# Editing a minibinder against alkaline shock protein 23

Target, alkaline shock protein 23 from Anaerococcus (possibly one domain of it): MTESYNNENFAGEVSEYVVSDKVLAKITKKVVDNVDGVLDLQGGFFDNLTSSFSSDEQSTSGISINQADKDSVVEAGIILEYGKRAEEVFRNLDKAIKNEVKNLTGINVKAVKVNIVDILTKEEFNKKQRQEEAKEKEM

Starting binder, 76 residues: SSDDDLSEEEIEDLRFDARFLLKWTRKALANNKDDEAEELIREGLEIAAKNPKAFAKYREEFDEYAEIVAARRAAQ

The predicted pose of the binder on its target:
Amino acid sequence: MTESYNNENFAGEVSEYVVSDKVLAKITKKVVDNVDGVLDLQGGFFDNLTSSFSSDEQSTSGISINQADKDSVVEAGIILEYGKRAEEVFRNLDKAIKNEVKNLTGINVKAVKVNIVDILTKEEFNKKQRQEEAKEKEM
Amino acid sequence: SSDDDLSEEEIEDLRFDARFLLKWTRKALANNKDDEAEELIREGLEIAAKNPKAFAKYREEFDEYAEIVAARRAAQ
């Protein structure tokens, strides 16, 4: 259920807006892109660079939104940069996501859950993504 | 033309590298890591110099980020 805001004491017509899971995921994606220590979302690089047109639905790969009963939970699978402290990266993600969602939508995110699914240097990440893109082009 | 000396695959790899250098530059600047950003910009400009016509757009973006770093250093 998406979170909604309205003026109370109104029967019939209600002036309100609702923020979809997709919008929250897009906000989260933009936040994640600027947090130090996060190389990318799980599966997100190909979605954002070479296949973004065919993967608009996947432009927020690695993000799951749950909006049950006024509770908004953001879950993100990330690739951690080698040498960065997971707890610091998590704290920065938690703060940044909650702040930006609140600033743009008024929604208070109840929890941010981060799944660290890989750890790579920037060099290893770039090389891996280049190899994956080269293979897809040969197909 | 400078493109004739590089294969399409080599140019694609360089475009890929340039896109990532821009990504890391933006992230470095967002986190006030100006020394890191400057090194990334230098690497990006080296790529752009290999084929100025093919990488003109990237050259412009790296030059813009270089000006941002210079402005930040002058303000300190």

The binder's first helix lay along two parts of the target: a helical face carrying K122, F125, N126, Q129, R130, E133 and K137, and a stretch from D33 to L39 that runs from a helix through a loop into a strand. The binder's following loop and second helix sat near target D36, K84 and K122.

All structures and outcomes here were computed, and none was measured at the bench. Each mutant was compared with the parent sequence, meaning the best design up to that point. Edits always refer to binder residues.

## K33->E

K33->E was predicted to bind much more weakly. This loop lysine had formed a salt bridge with target D36, despite lying near the positive K84. The mutant could not be placed reliably on the target, but repulsion between glutamate and D36 is a plausible cause.

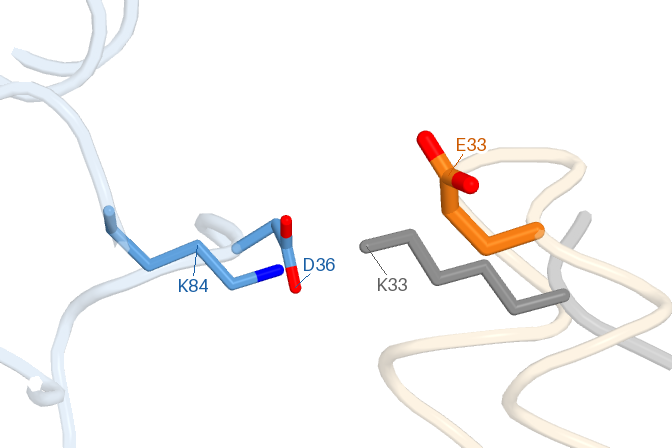
K33->E beside target D36 and K84, with the old side chain gray, the new one orange and target residues blue. The close-ups each come from a single predicted structure, whose polar contacts are dashed; only those that persist from model to model count as bonds in the text.

## W24->E

Predicted binding weakened with W24->E. The tryptophan, in the first helix, had rested against target L39, K122 and F125 and hydrogen-bonded to N126. The mutant's position was uncertain, though a small, charged side chain would presumably cover this largely nonpolar patch poorly.

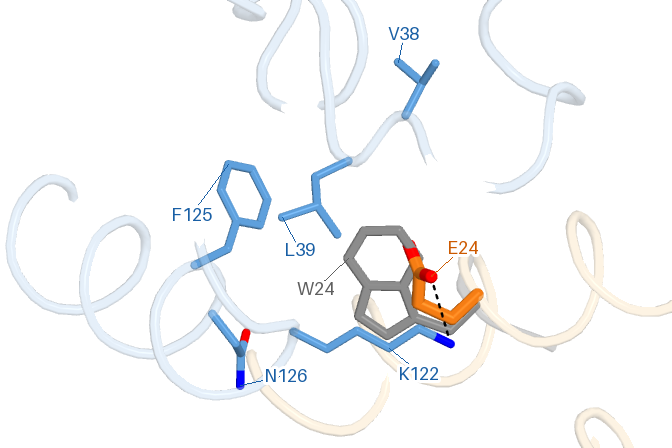
W24->E with target V38, L39, K122, F125 and N126.

## F20->N + A30->H

Together, F20->N + A30->H were predicted to bind more tightly. F20 had packed against target F45, F125, N126 and Q129, whereas asparagine hydrogen-bonded to N126 and Q129. Farther along the first helix, histidine touched target N34 as alanine had. Binder R19 lost its salt bridge to E133, and W24 its hydrogen bond to N126.

Pairing an amide with the target's amides may have helped, but neither edit was tested alone. Both entered the parent sequence.

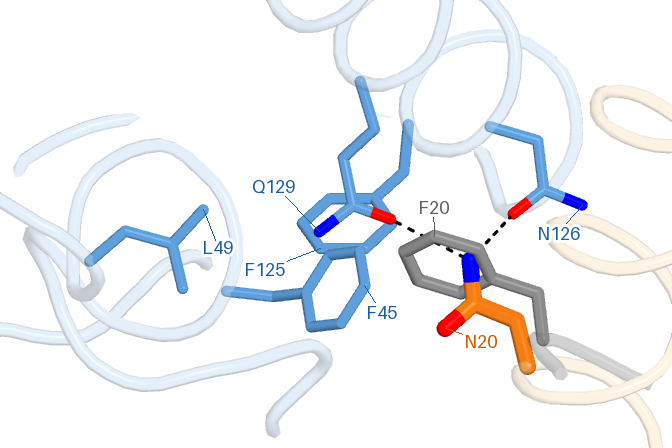
F20->N with target F45, L49, F125, N126 and Q129.

## L40->H

The L40->H mutant was predicted to bind more weakly. Leucine, in the second helix, had leaned on target K122. Histidine kept that contact and added a hydrogen bond, while binder D17 stopped touching N126. These changes do not clearly explain the loss.

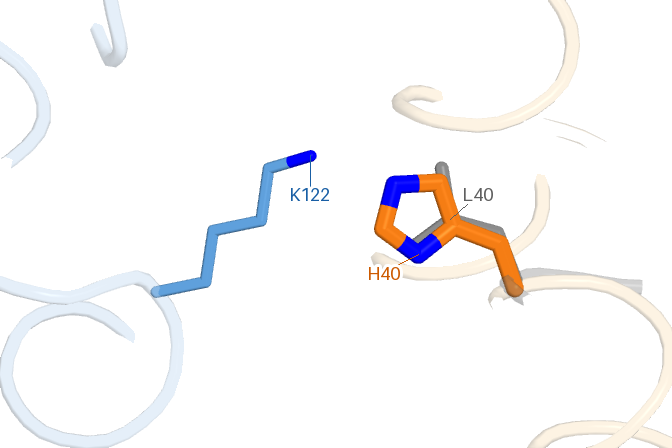
L40->H next to target K122.

## K27->R + L40->I

Much weaker binding was predicted for K27->R + L40->I. K27, in the first helix, had hydrogen-bonded to the backbone of target V35 and V38. Arginine kept those bonds and gained a salt bridge with E81, but also came close to the positive K122. Isoleucine only grazed K122. Either the repulsion or the poorer packing could have been responsible.

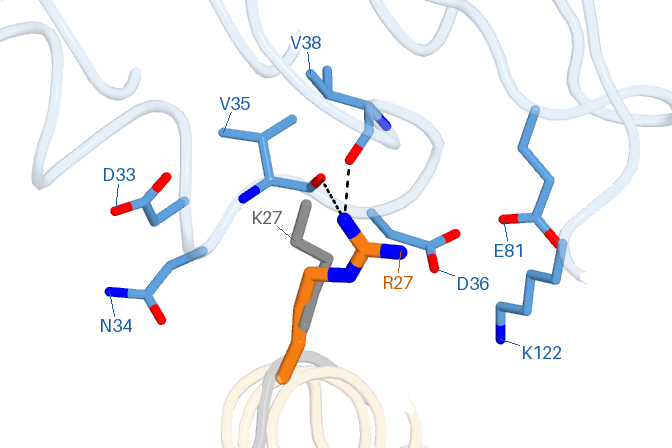
K27->R among target D33, N34, V35, D36, V38, E81 and K122.

## W24->M

W24->M was predicted to bind far more weakly, and the modelled complex was unreliable. Tryptophan had spanned target L39, K122, F125 and N126. Since glutamate and the hydrophobic methionine both fell short, the broad, rigid ring probably mattered beyond hydrophobicity alone.

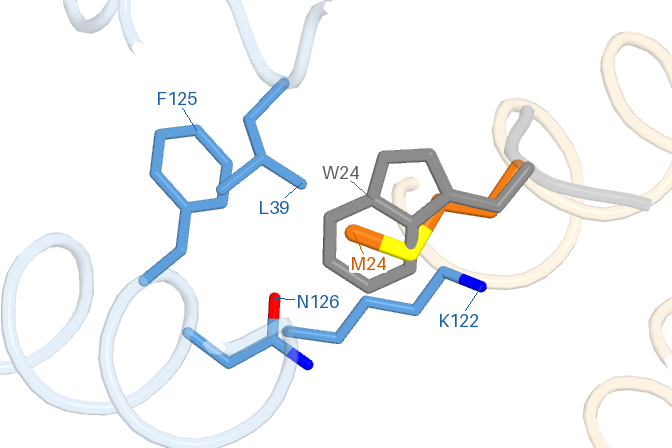
W24->M with target L39, K122, F125 and N126.

## R19->N

R19->N left predicted binding about the same. In this parent sequence the first-helix arginine had no consistent contact with the target, and asparagine made none either. R19 stayed.

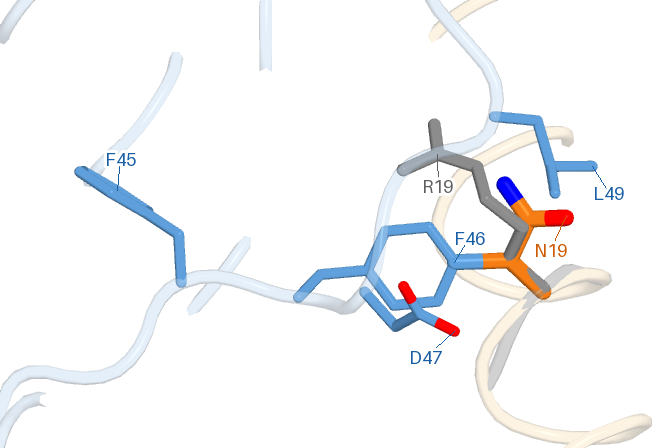
R19->N with target F45, F46, D47 and L49.

## L40->D

With L40->D, the design was predicted to bind more tightly. Aspartate still lay against target K122 and now formed a salt bridge with it, while binder E36 lost its own bridge to that lysine. A well-placed negative charge apparently suited K122 better than leucine or histidine did. The edit was carried forward.

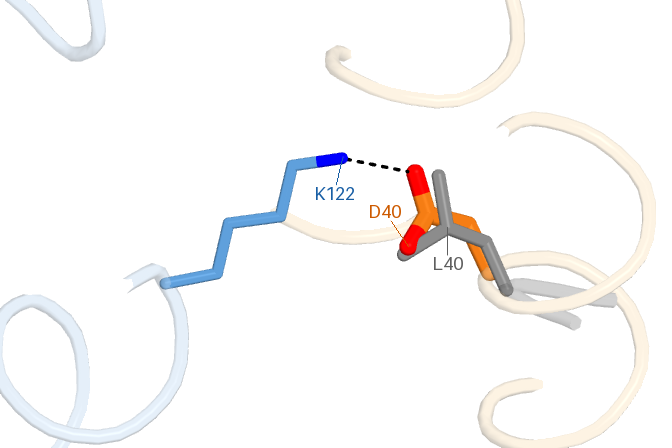
L40->D next to target K122.

## K33->F

Predicted binding became much weaker with K33->F. Phenylalanine touched target D36 as lysine had, and removed the like-charge pairing with K84, but binder N31 lost contact with D36. Lysine had no salt bridge in this parent sequence, yet its charge may still have been useful near the aspartate.

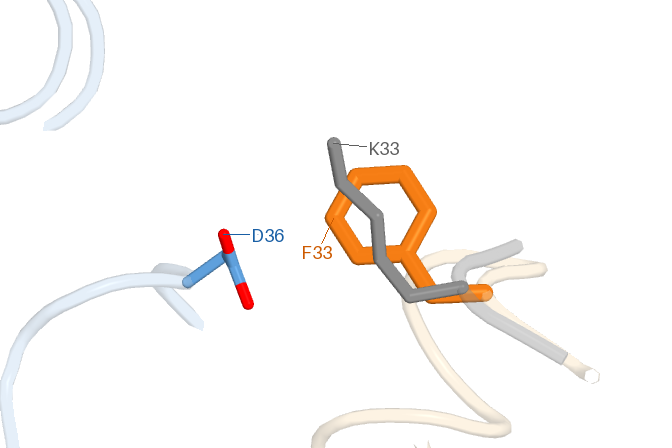
K33->F beside target D36.

## F16->Y + K33->Y

The double mutant F16->Y + K33->Y was predicted to bind much more weakly. In the first helix, F16 had touched target E133, and tyrosine added a hydrogen bond to it and a contact with L49. Y33 rested on target D36, which binder N31 again stopped touching. The resemblance to K33->F casts suspicion on position 33, although the two edits were not separated.

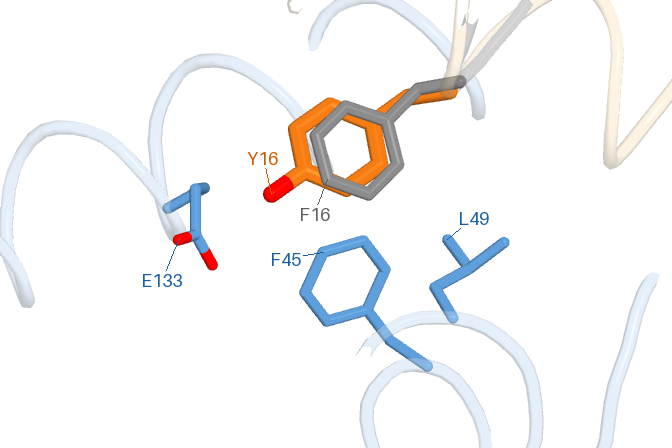
F16->Y with target F45, L49 and E133.

## D13->E + N20->R

D13->E + N20->R also gave much weaker predicted binding. Glutamate kept position 13's contact with target R130, and arginine kept the hydrogen bonds to N126 and Q129. However, binder D17 and W24 both lost contact with N126. The long arginine may have disturbed that neighborhood, but its effect was not isolated.

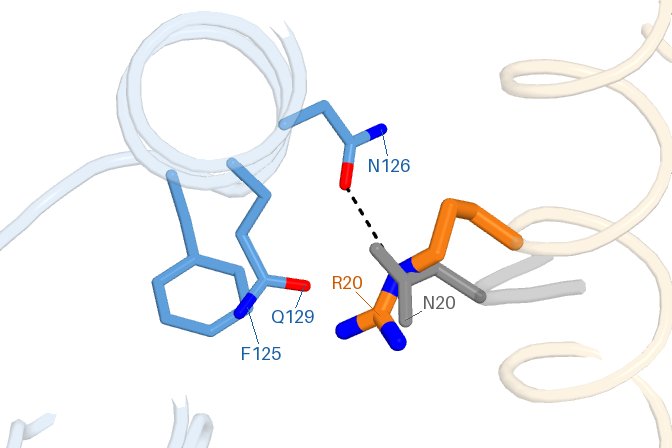
N20->R with target F125, N126 and Q129.

## F16->V

F16->V was predicted to bind more tightly. Phenylalanine had touched target E133, whereas valine settled against Q129 and R130. Salt bridges appeared between binder E12 and target K137 and between binder R19 and target E133. A smaller side chain perhaps let the two helices fit together better. V16 joined the parent sequence.

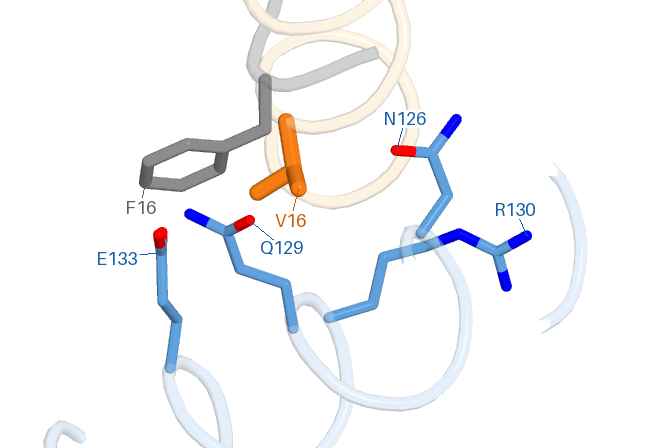
F16->V with target N126, Q129, R130 and E133.

## D17->T + R19->M

The prediction for D17->T + R19->M was weaker binding. D17 had formed a salt bridge with target R130, and R19 one with E133. Threonine touched only N126, and methionine merely brushed N48 and Q129. Binder E12 also lost its bridge to K137. Losing these charge pairs along the first helix likely explained the decline.

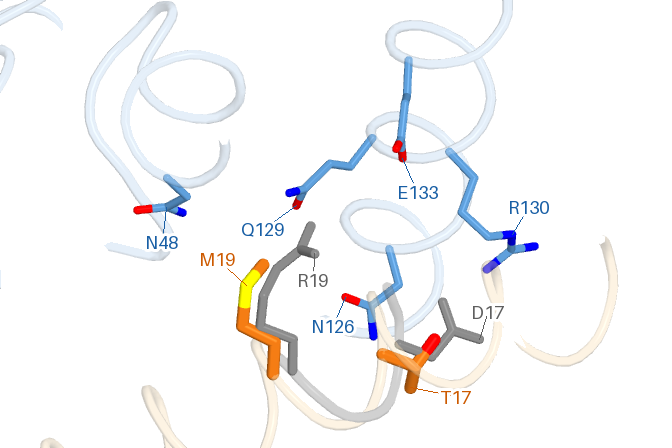
D17->T + R19->M with target N48, N126, Q129, R130 and E133.

## E12->M

E12->M made little difference to predicted binding. Methionine packed against target K137 in place of glutamate's salt bridge, suggesting that this charge pair at the edge of the site was replaceable. E12 was retained.

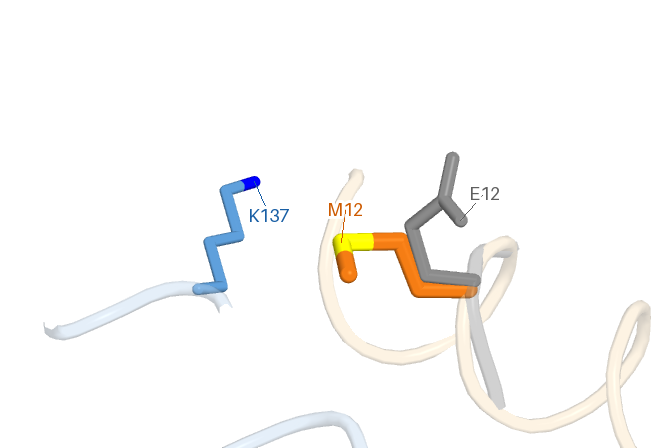
E12->M beside target K137.

## V16->I

V16->I was predicted to bind about as tightly as the parent sequence. Isoleucine kept valine's contacts with target Q129 and R130 and also reached E133, while binder W24 gained a hydrogen bond to the L39 backbone. Either branched side chain seemed to fit, and valine stayed.

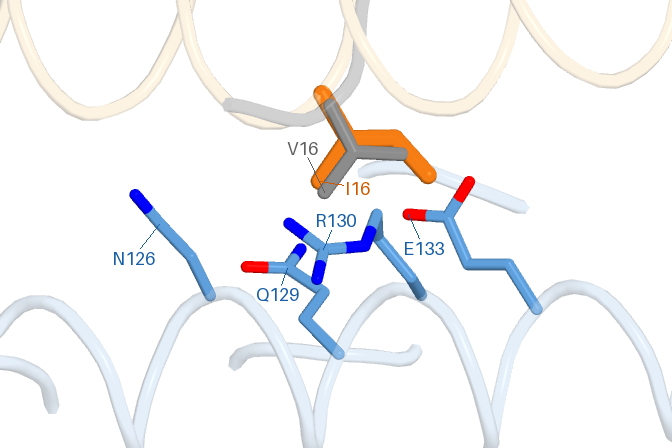
V16->I with target N126, Q129, R130 and E133.

## K27->F

K27->F was predicted to bind far more weakly. Phenylalanine still touched target D33 and N34, but its ring could not donate lysine's hydrogen bonds to the V35 and V38 backbone. Binder H30 and N31 also lost their hold on N34. The lysine probably anchored this end of the helix to the target loop.

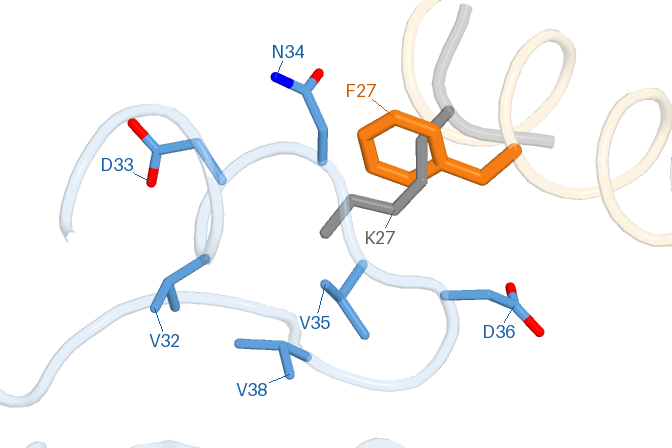
K27->F with target V32, D33, N34, V35, D36 and V38.

## D17->H + K33->Q

Binding was predicted to weaken with D17->H + K33->Q. Histidine gave up the salt bridge to target R130 and hardly reached N126. Glutamine offered target D36 a hydrogen bond where lysine had made a salt bridge. Binder W24 also lost contact with F125 and N126. A new bridge from binder D13 to R130 apparently did not compensate, and either edit could have caused the loss.

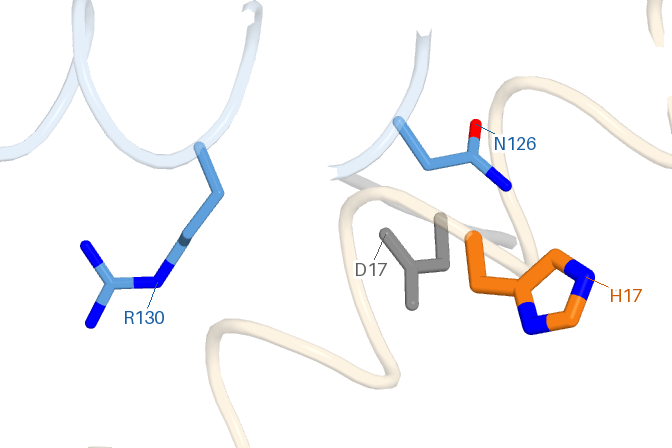
D17->H with target N126 and R130.

## D13->Q

Predicted binding was essentially unchanged by D13->Q. Both side chains lay against target R130 without a salt bridge, so the charge here seemed dispensable. The parent sequence kept D13.

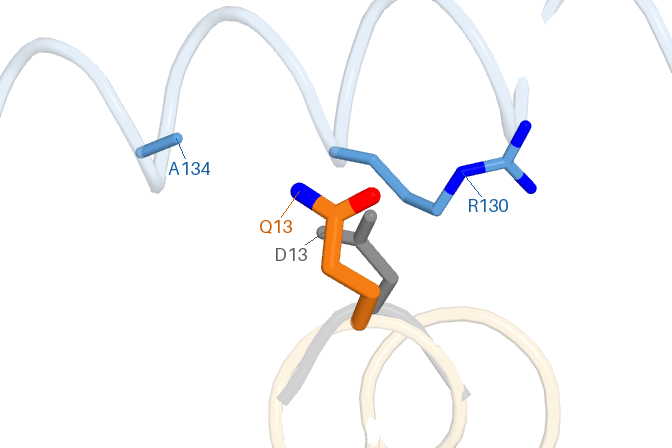
D13->Q with target R130 and A134.

## N31->R

The N31->R mutant was predicted to bind much more weakly. Asparagine, late in the first helix, had hydrogen-bonded to the backbone of target N34. Arginine lost that bond and formed a salt bridge with target D36, while binder K33 lost its own. It seems to have sacrificed a backbone bond merely to take over an existing charge pair.

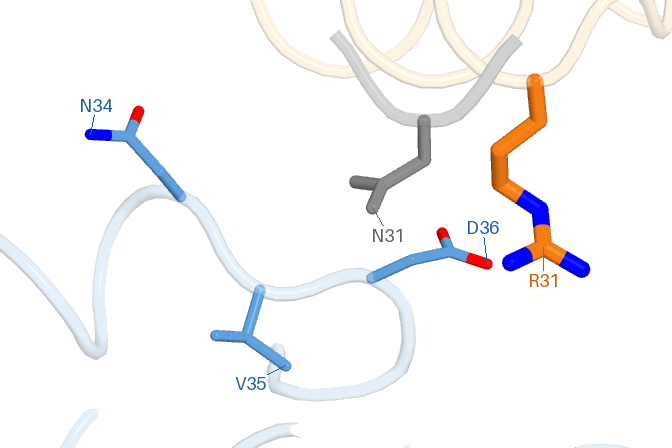
N31->R with target N34, V35 and D36.

## The final design

The best design carried F16->V + F20->N + A30->H + L40->D. It was predicted to bind much more tightly than the starting binder, with a confidently modelled interface.

Final sequence: SSDDDLSEEEIEDLRVDARNLLKWTRKALHNNKDDEAEEDIREGLEIAAKNPKAFAKYREEFDEYAEIVAARRAAQ

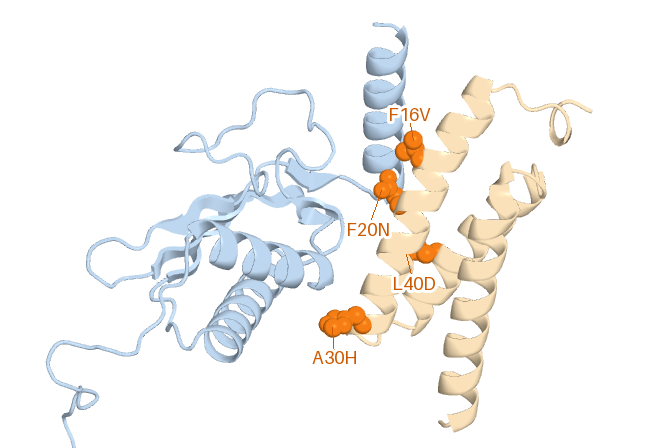
The final complex, with the target pale blue, the binder pale orange and side chains that differ from the start as orange spheres.

## What this target wants from a binder

The predictions favored tryptophan at binder position 24, covering target L39, K122 and F125. At the target loop they favored K27 and N31 for backbone hydrogen bonds, and K33 beside D36. On the target's helical face, they favored valine or isoleucine at 16 and aspartate at 40, opposite K122. Asparagine at 20, histidine at 30 and aspartate at 17, opposite R130, were supported only through paired edits. Positions 12, 13 and 19 each tolerated the single substitution tried, though R19 was not yet bridging E133 when tested alone.

The predictions argued against replacing W24 with a slimmer side chain, putting phenylalanine at 27, or placing an acidic or aromatic residue at 33. They also discouraged arginine at 31, and possibly at 20 and 27: an added salt bridge or a longer reach did not reliably make up for disturbing the contacts already in place.